# An antibody Fv against an FHA domain-containing protein

An arginine on a loop of the target, an FHA domain-containing protein, lies where the heavy and light chains of this antibody meet, surrounded by carboxylates and tyrosines.

Target sequence: MLGRSTDADVRIDDPGVSRRHCEIRTGTPSTIQDLGSTNGIVVDGQHTTRATLRDGSRIVVGSTTVIYRQAEG

Starting design: VH: QVQLVQSGAEVKKPGSSVKVSCKASGGTLSYYELSWVRQAPGQGLEYLGYIFGSELGANYNEKFKGRVTITADKSTSTAYMELSSLRSEDTAVYYCARYTRGRGYNVDDEYVWGQGTMVTVSS VL: DVVMTQSPLSLPVTLGQPASISCRSSQSLVNSYGISYLNWFQQRPGQSPRRLIYKASNRDSGVPDRFSGSGSGTDFTLKISRVEAEDVGVYYCMQNYWDIDTFGQGTKLEIK

Modelled complex:
Amino acid sequence: MLGRSTDADVRIDDPGVSRRHCEIRTGTPSTIQDLGSTNGIVVDGQHTTRATLRDGSRIVVGSTTVIYRQAEG
Amino acid sequence: QVQLVQSGAEVKKPGSSVKVSCKASGGTLSYYELSWVRQAPGQGLEYLGYIFGSELGANYNEKFKGRVTITADKSTSTAYMELSSLRSEDTAVYYCARYTRGRGYNVDDEYVWGQGTMVTVSS
Amino acid sequence: DVVMTQSPLSLPVTLGQPASISCRSSQSLVNSYGISYLNWFQQRPGQSPRRLIYKASNRDSGVPDRFSGSGSGTDFTLKISRVEAEDVGVYYCMQNYWDIDTFGQGTKLEIK
Repeated sequence: MLGRSTDADVRIDDPGVSRRHCEIRTGTPSTIQDLGSTNGIVVDGQHTTRATLRDGSRIVVGSTTVIYRQAEG
Repeated sequence: QVQLVQSGAEVKKPGSSVKVSCKASGGTLSYYELSWVRQAPGQGLEYLGYIFGSELGANYNEKFKGRVTITADKSTSTAYMELSSLRSEDTAVYYCARYTRGRGYNVDDEYVWGQGTMVTVSS
Repeated sequence: DVVMTQSPLSLPVTLGQPASISCRSSQSLVNSYGISYLNWFQQRPGQSPRRLIYKASNRDSGVPDRFSGSGSGTDFTLKISRVEAEDVGVYYCMQNYWDIDTFGQGTKLEIK
């Protein structure tokens, strides 16, 4: 889970990020889900509530960009 | 242990606003997340929204967006909930609550509730 | 919106007998590690709510072991193995996986 909250796996100190912003699920394919955040998510330039992810996918939350990296396996 | 103390009961007319305070005391509050929940007489619990810190944004239950504003003052460790355009169905006990969701490593994984504030809306 | 639906809404029970309360979520509450963010609260008459269970099955501190929670994802159950007089009150499930928390309607437990 990505968010501003101290219980987030990836804590993002950005005023545009909600306490519980989004969840990444690794798999084939990996996915990302918005958790009802105030400002939503942008994945590879597209505003969405849910998307698939690949190695190098670009995720924007608030004003912060996160690059999804996936180990081959 | 953190204690949450709320402001006293209020009687309001329809169309007016109410602002309820919630003061945190005891312990150290470097970061806090405060939520507001209400309960109409004989009814269930209804979540209004939260604030994370004094300068951070809030998020609200969609049912109350446009009528509820949640704010906080870190210097006094006090949060506020303001509900505008009051109707008789807004008659309820209003609770503040502090909660942080832990991942199994978080020692702050507990719920603390204020004593509640009765707000009565009548003509 | 995440809708939480409890069953039954009214639960009369004989002292010493078991009780079971069901809660269903309209959306999954399980995170990427398999943790379901479902809580159970007890509200005794005239009191603020008290948490009993967190993360679907973990008892909060000071909660008697006759209370147990189970379930994952969307379907959850609170069980009381032997109901005591002090258990009278209203029980609520609540999800805290999604950014805005939501409660079930409540289940009123009464001694018949």

That residue is Arg19. The site also includes Arg20, the acidic loop residues Asp7 and Asp9, a strand bearing Glu23 and Arg25, and the nonpolar Leu35. Antibody residues are marked heavy or light, unmarked residues are the target's, and numbering is sequential along each chain. Every structure and every shift in binding here comes from computation, not measurement. Each round alters the template, the best design so far, and its changes carry forward only if the variant replaces it.

1. Heavy R101S/R103Y with light D101G scores far below the starting design. In the template, heavy Arg101 forms a salt bridge with Asp7, heavy Arg103 with Asp9, and light Asp101 with Arg19 and Arg20. The variant cannot be placed reliably on the target. Lost charge pairing is the likely cause, though the share of each change is unknown.

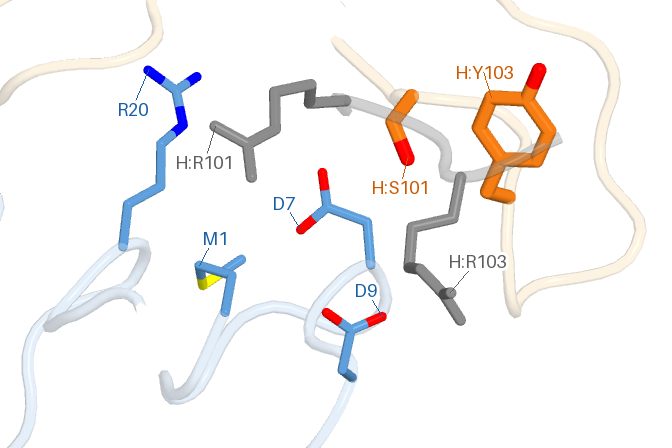
Heavy R103Y and R101S laid onto the template's pose near Asp7, Asp9 and Arg20, with old side chains gray, new ones orange and target residues blue. The close-ups each come from a single predicted structure, whose polar contacts are dashed; the description keeps to bonds found in a majority of the models.

2. Heavy Y31D with light V30Y/Y33K comes out ahead in the prediction and becomes the template. Light Tyr33 rests against Asp9, whereas the lysine replacing it forms a salt bridge, a plausible source of the gain. Light residue 30 keeps its backbone hydrogen bond to Arg25, and heavy residue 31 has no lasting contact in either form. Hydrogen bonds also appear from the heavy Ala58 backbone to Thr38 and from light Tyr97 to Glu23.

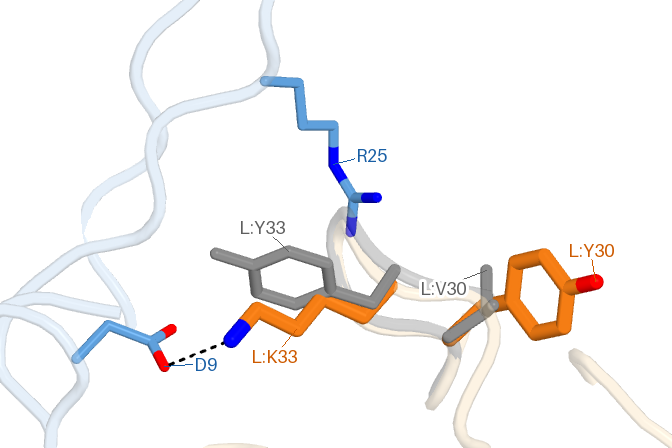
Light V30Y and Y33K with Asp9 and Arg25.

3. Heavy L56P with light N96H/W98G is far inferior by the score. The template's light Asn96 and light Trp98 hold Arg20 through backbone hydrogen bonds, and the indole lies against Gln33 and Leu35. Heavy Leu56 only grazes Arg4 and Pro15. No dependable pose emerges, perhaps because glycine removes the indole's broad surface and loosens the loop.

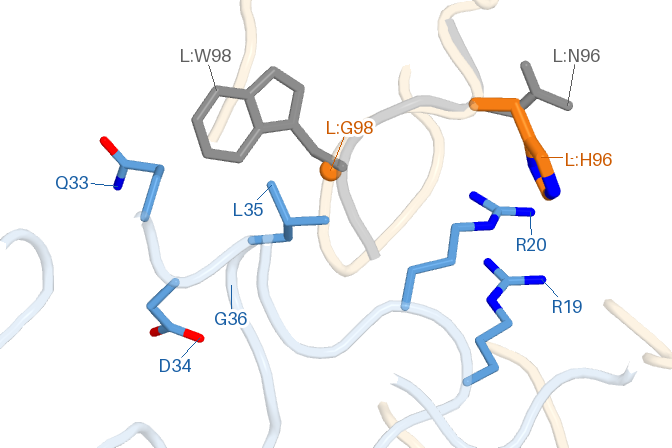
Light W98G and N96H laid onto the template's pose near Arg20, Gln33 and Leu35.

4. With heavy R101G, computed binding goes down. The arginine lies along Asp7 and pairs with its charge, while glycine offers only a backbone hydrogen bond to Thr6. That neutral bond apparently does not replace the salt bridge and packing.

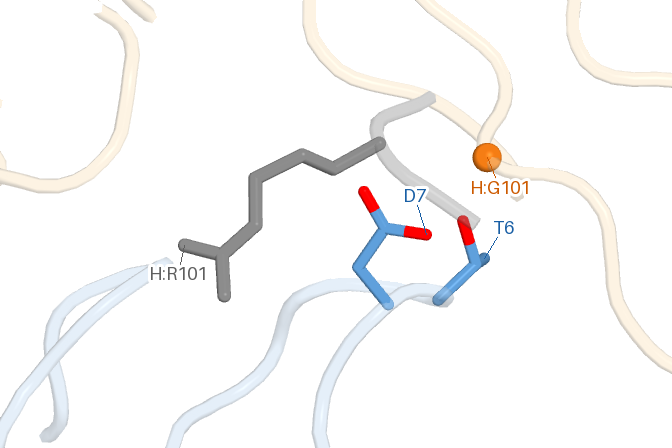
Heavy R101G with Thr6 and Asp7, the template laid onto the variant's pose.

5. Light Y30D/K33R/D99F falls far behind in the prediction. In the template, light Asp99 pairs with Arg19 and hydrogen-bonds to the backbones of Arg20 and Leu35. Phenylalanine brings uncharged bulk into this polar network, making it the chief suspect. The other changes affect the partners of Arg25 and Asp9, however, and the variant's placement is too uncertain to separate them.

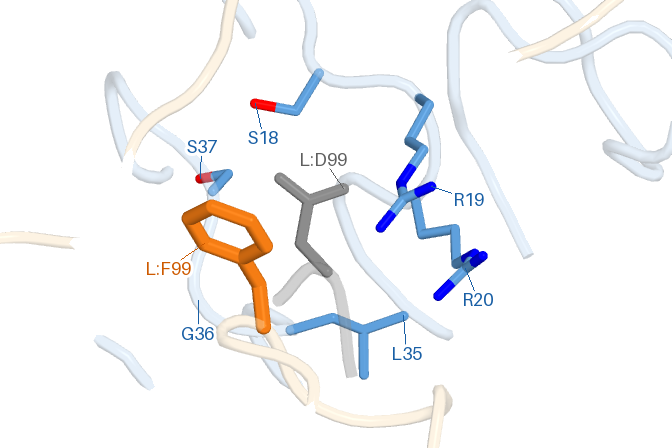
Light D99F laid onto the template's pose near Arg19, Arg20 and Leu35.

6. Light Y97D scores far below the template. The tyrosine hydrogen-bonds to Glu23 and Arg25 and leans on Leu35, and without it no convincing complex is found. Aspartate is probably too short to span these residues, and it offers little to a leucine while risking repulsion from Glu23.

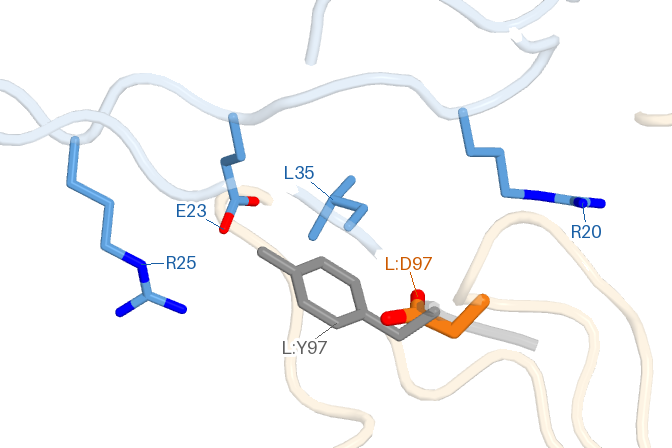
Light Y97D with Arg20, Glu23, Arg25 and Leu35.

7. Heavy E33T sends computed binding sharply down. Although close to the like-charged Asp7, the glutamate forms salt bridges with Arg19 and Arg20 and a hydrogen bond with Ser5. Threonine has neither its reach nor its charge, which may explain why the variant has no well-defined pose.

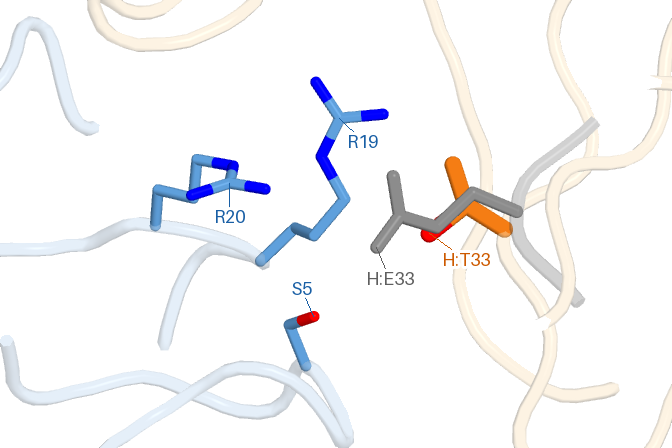
Heavy E33T with Ser5, Arg19 and Arg20.

8. Heavy A58V/Y99L with light D101S is inferior by the score. Light Ser101 hydrogen-bonds to Arg19 where aspartate paired with both Arg19 and Arg20, probably the main cost. Heavy Val58 keeps the backbone bond to Thr38, and heavy Leu99 just reaches Arg19. Elsewhere, heavy Glu55 gains a salt bridge to Arg4, while light Trp98 loses its backbone bond to Arg20.

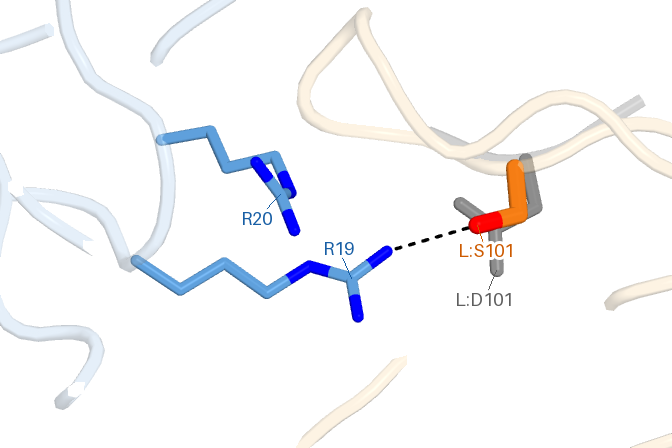
Light D101S with Arg19 and Arg20.

9. Light N31S scores above the template and replaces it. The asparagine makes a backbone hydrogen bond to Arg25, whereas serine merely brushes Glu23 and Arg25. Light Ser32 also stops resting on Arg25. These thinner contacts do not explain the improvement.

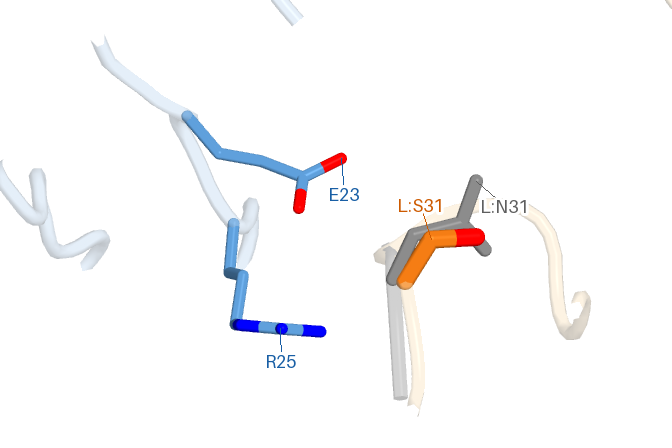
Light N31S with Glu23 and Arg25.

10. Heavy L34I with light Y30V/S31N comes out behind in the prediction. Light Asn31 and light Ser32 recover their contacts with Arg25, light residue 30 keeps its backbone bond there, and heavy residue 34 has no persistent target contact. The decline fits a reversal of round 9, although the accompanying changes may contribute.

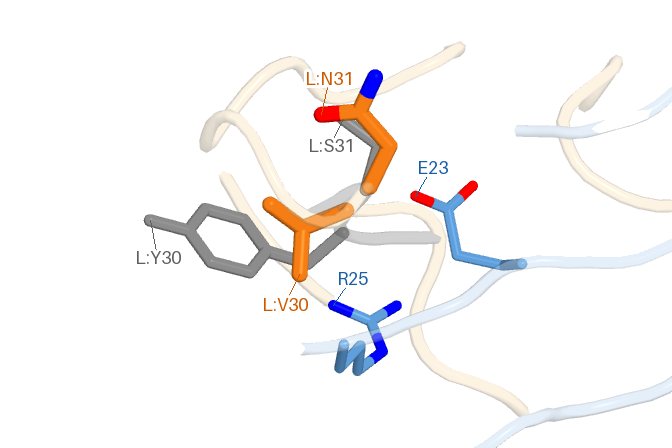
Light S31N and Y30V with Glu23 and Arg25.

11. For heavy E33T with light S31D/N96D, computed binding goes down steeply. Heavy Thr33 makes a hydrogen bond to Arg19 in place of the glutamate's salt bridges. Light Asp31 sets a negative charge beside Glu23, and light Asp96 loses the backbone bond to Arg20. Round 7 shows that the heavy change alone can cause a large drop.

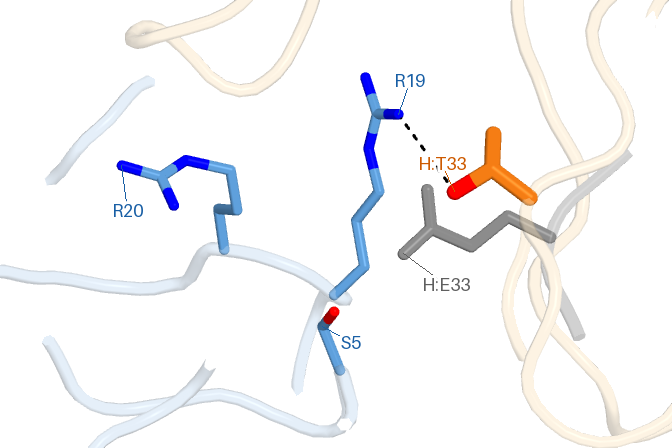
Heavy E33T beside Ser5, Arg19 and Arg20.

12. Heavy G57L with light S32E/K33S is greatly inferior by the score. Light Glu32 gives up serine's side-chain hydrogen bond and close fit to Glu23, reaching Arg25 and Thr26 instead. Light Ser33 reduces the salt bridge with Asp9 to a hydrogen bond. Heavy Leu57 gains packing against Thr38, but poorer matching of the target's acids seems to outweigh the new contacts.

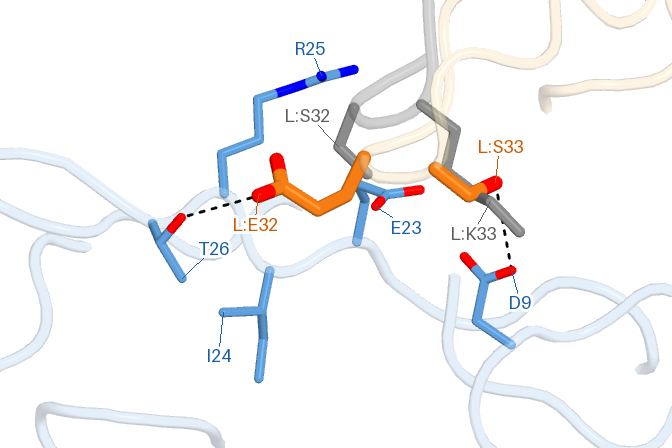
Light S32E and K33S with Asp9, Glu23, Arg25 and Thr26.

13. Heavy R101G with light K33D/W98I scores far below the template. The changes remove a positive partner of Asp7, put an acid where lysine paired with Asp9, and shrink the side chain covering Gln33 and Leu35. Each could hurt, but only the first has been tested alone, and the variant yields no trustworthy pose.

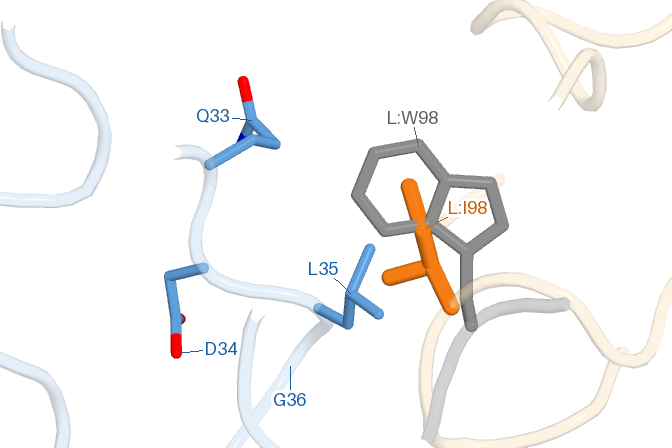
Light W98I laid onto the template's pose near Gln33 and Leu35.

14. Heavy L34I/D108P with light S31N is superior by the score and becomes the template. Neither heavy position contacts the target consistently, and light Asn31, like the serine, only skims Glu23 and Arg25. Elsewhere, heavy Phe52 shifts from Ser5 to Arg19, while heavy Ser54 and the heavy Leu56 backbone gain hydrogen bonds to Arg4. Since the other two changes also appear in round 10, the proline may be helping indirectly by restraining its loop, but it is not tested alone.

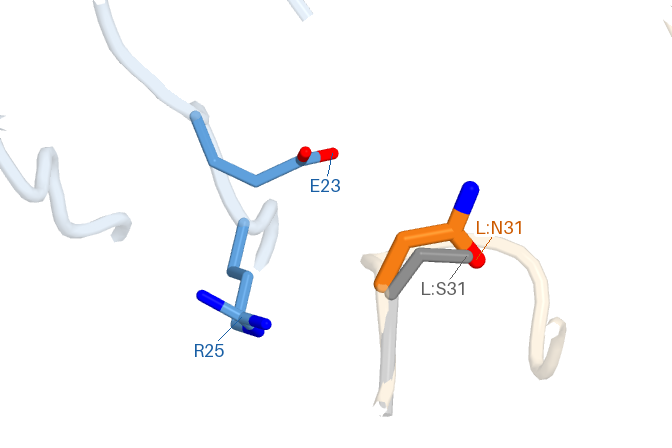
Light S31N with Glu23 and Arg25.

15. Light D101N comes out far behind in the prediction. Asparagine has nearly the shape of aspartate but makes only a hydrogen bond to Arg19, losing the salt bridges to Arg19 and Arg20. The hydrogen bonds to Arg4 gained in round 14 also disappear. So close a substitution points to charge as the important property here.

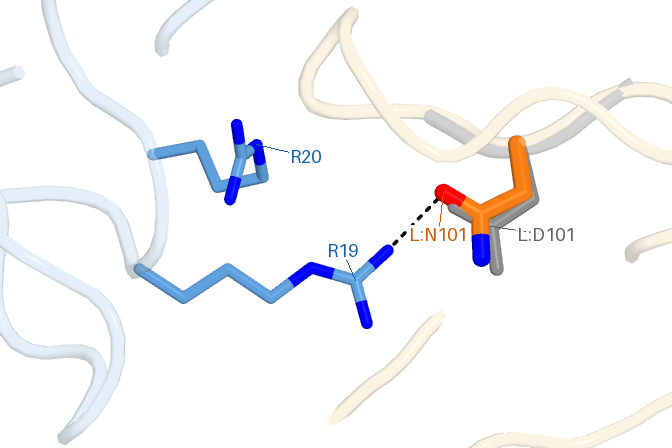
Light D101N with Arg19 and Arg20.

16. With heavy R103K and light S32M/D101T, computed binding goes down. Heavy Lys103 stays against Asp7 but trades the Asp9 salt bridge for a hydrogen bond to the Ala8 backbone. Light Met32 keeps only the backbone bond to Glu23, and light Thr101 offers Arg19 a hydrogen bond without charge. The contacts leave unclear why this costs less than round 15.

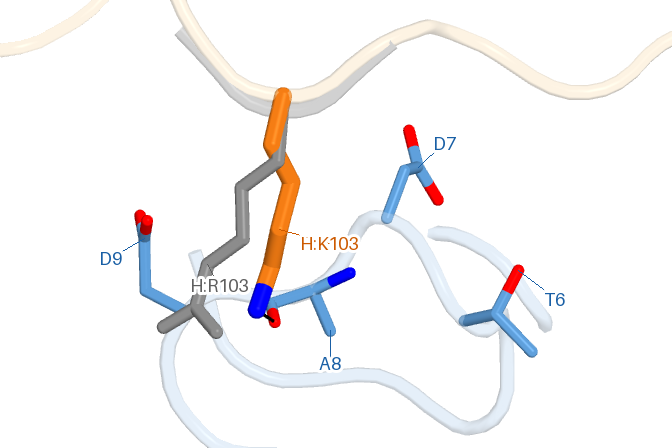
Heavy R103K with Thr6, Asp7, Ala8 and Asp9.

17. Heavy G57W/R101H with light W98N is far inferior by the score. Histidine, shorter and mostly neutral, is unlikely to keep the salt bridge to Asp7, and asparagine cannot cover Gln33 and Leu35 as an indole does. Heavy Trp57 adds bulk where glycine lightly meets Arg4 and Pro15. With the variant's position unresolved, these remain possible causes only.

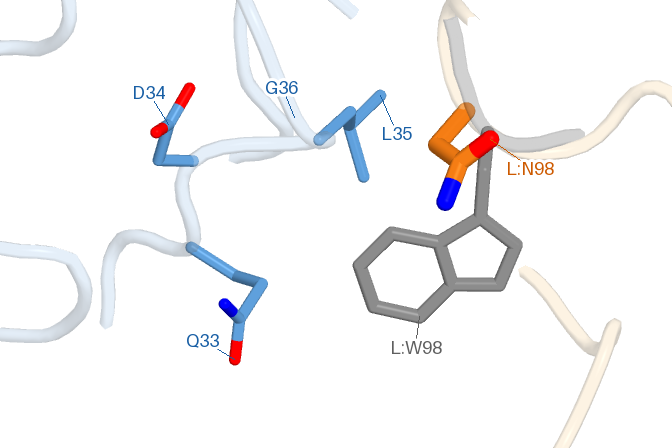
Light W98N laid onto the template's pose near Gln33 and Leu35.

The best design overall is that of round 14, which scores far above the start. It carries heavy Y31D/L34I/D108P and light V30Y/Y33K, with light residue 31 back at its original asparagine.

Final design: VH: QVQLVQSGAEVKKPGSSVKVSCKASGGTLSDYEISWVRQAPGQGLEYLGYIFGSELGANYNEKFKGRVTITADKSTSTAYMELSSLRSEDTAVYYCARYTRGRGYNVPDEYVWGQGTMVTVSS VL: DVVMTQSPLSLPVTLGQPASISCRSSQSLYNSKGISYLNWFQQRPGQSPRRLIYKASNRDSGVPDRFSGSGSGTDFTLKISRVEAEDVGVYYCMQNYWDIDTFGQGTKLEIK

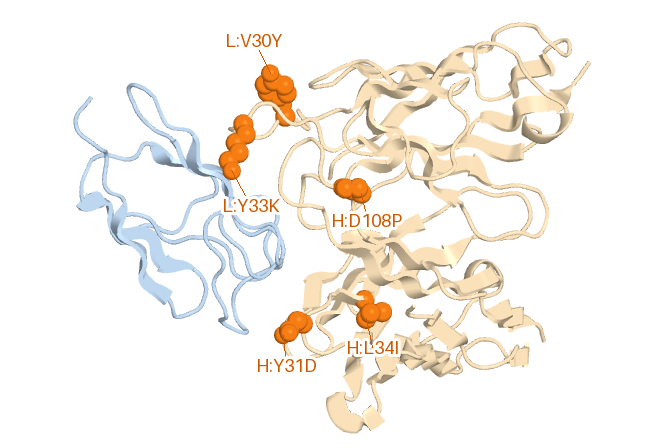
The whole final complex, with the target pale blue, the antibody pale orange and side chains that differ from the start as orange spheres.

Against this target, the predictions favor matching charge patch by patch. Arg19 and Arg20 call for carboxylates at heavy 33, light 99 and light 101, with heavy Tyr47 and heavy Tyr50 alongside. Asp7 and Asp9 call for long positive side chains: arginine at heavy 101 and heavy 103, and lysine at light 33. Around Leu35 the preference is for large aromatics, with light Tyr97 also bonding to Glu23 and Arg25 and light Trp98 covering Gln33. A small hydroxyl at light 32 appears to suit Glu23.

The evidence is firmest for heavy 33, heavy 101, light 97 and light 101, each changed alone. The predictions disfavor neutral replacements for the salt-bridging residues, even of similar shape, as well as acids facing Asp9 or Glu23 and smaller side chains over Leu35.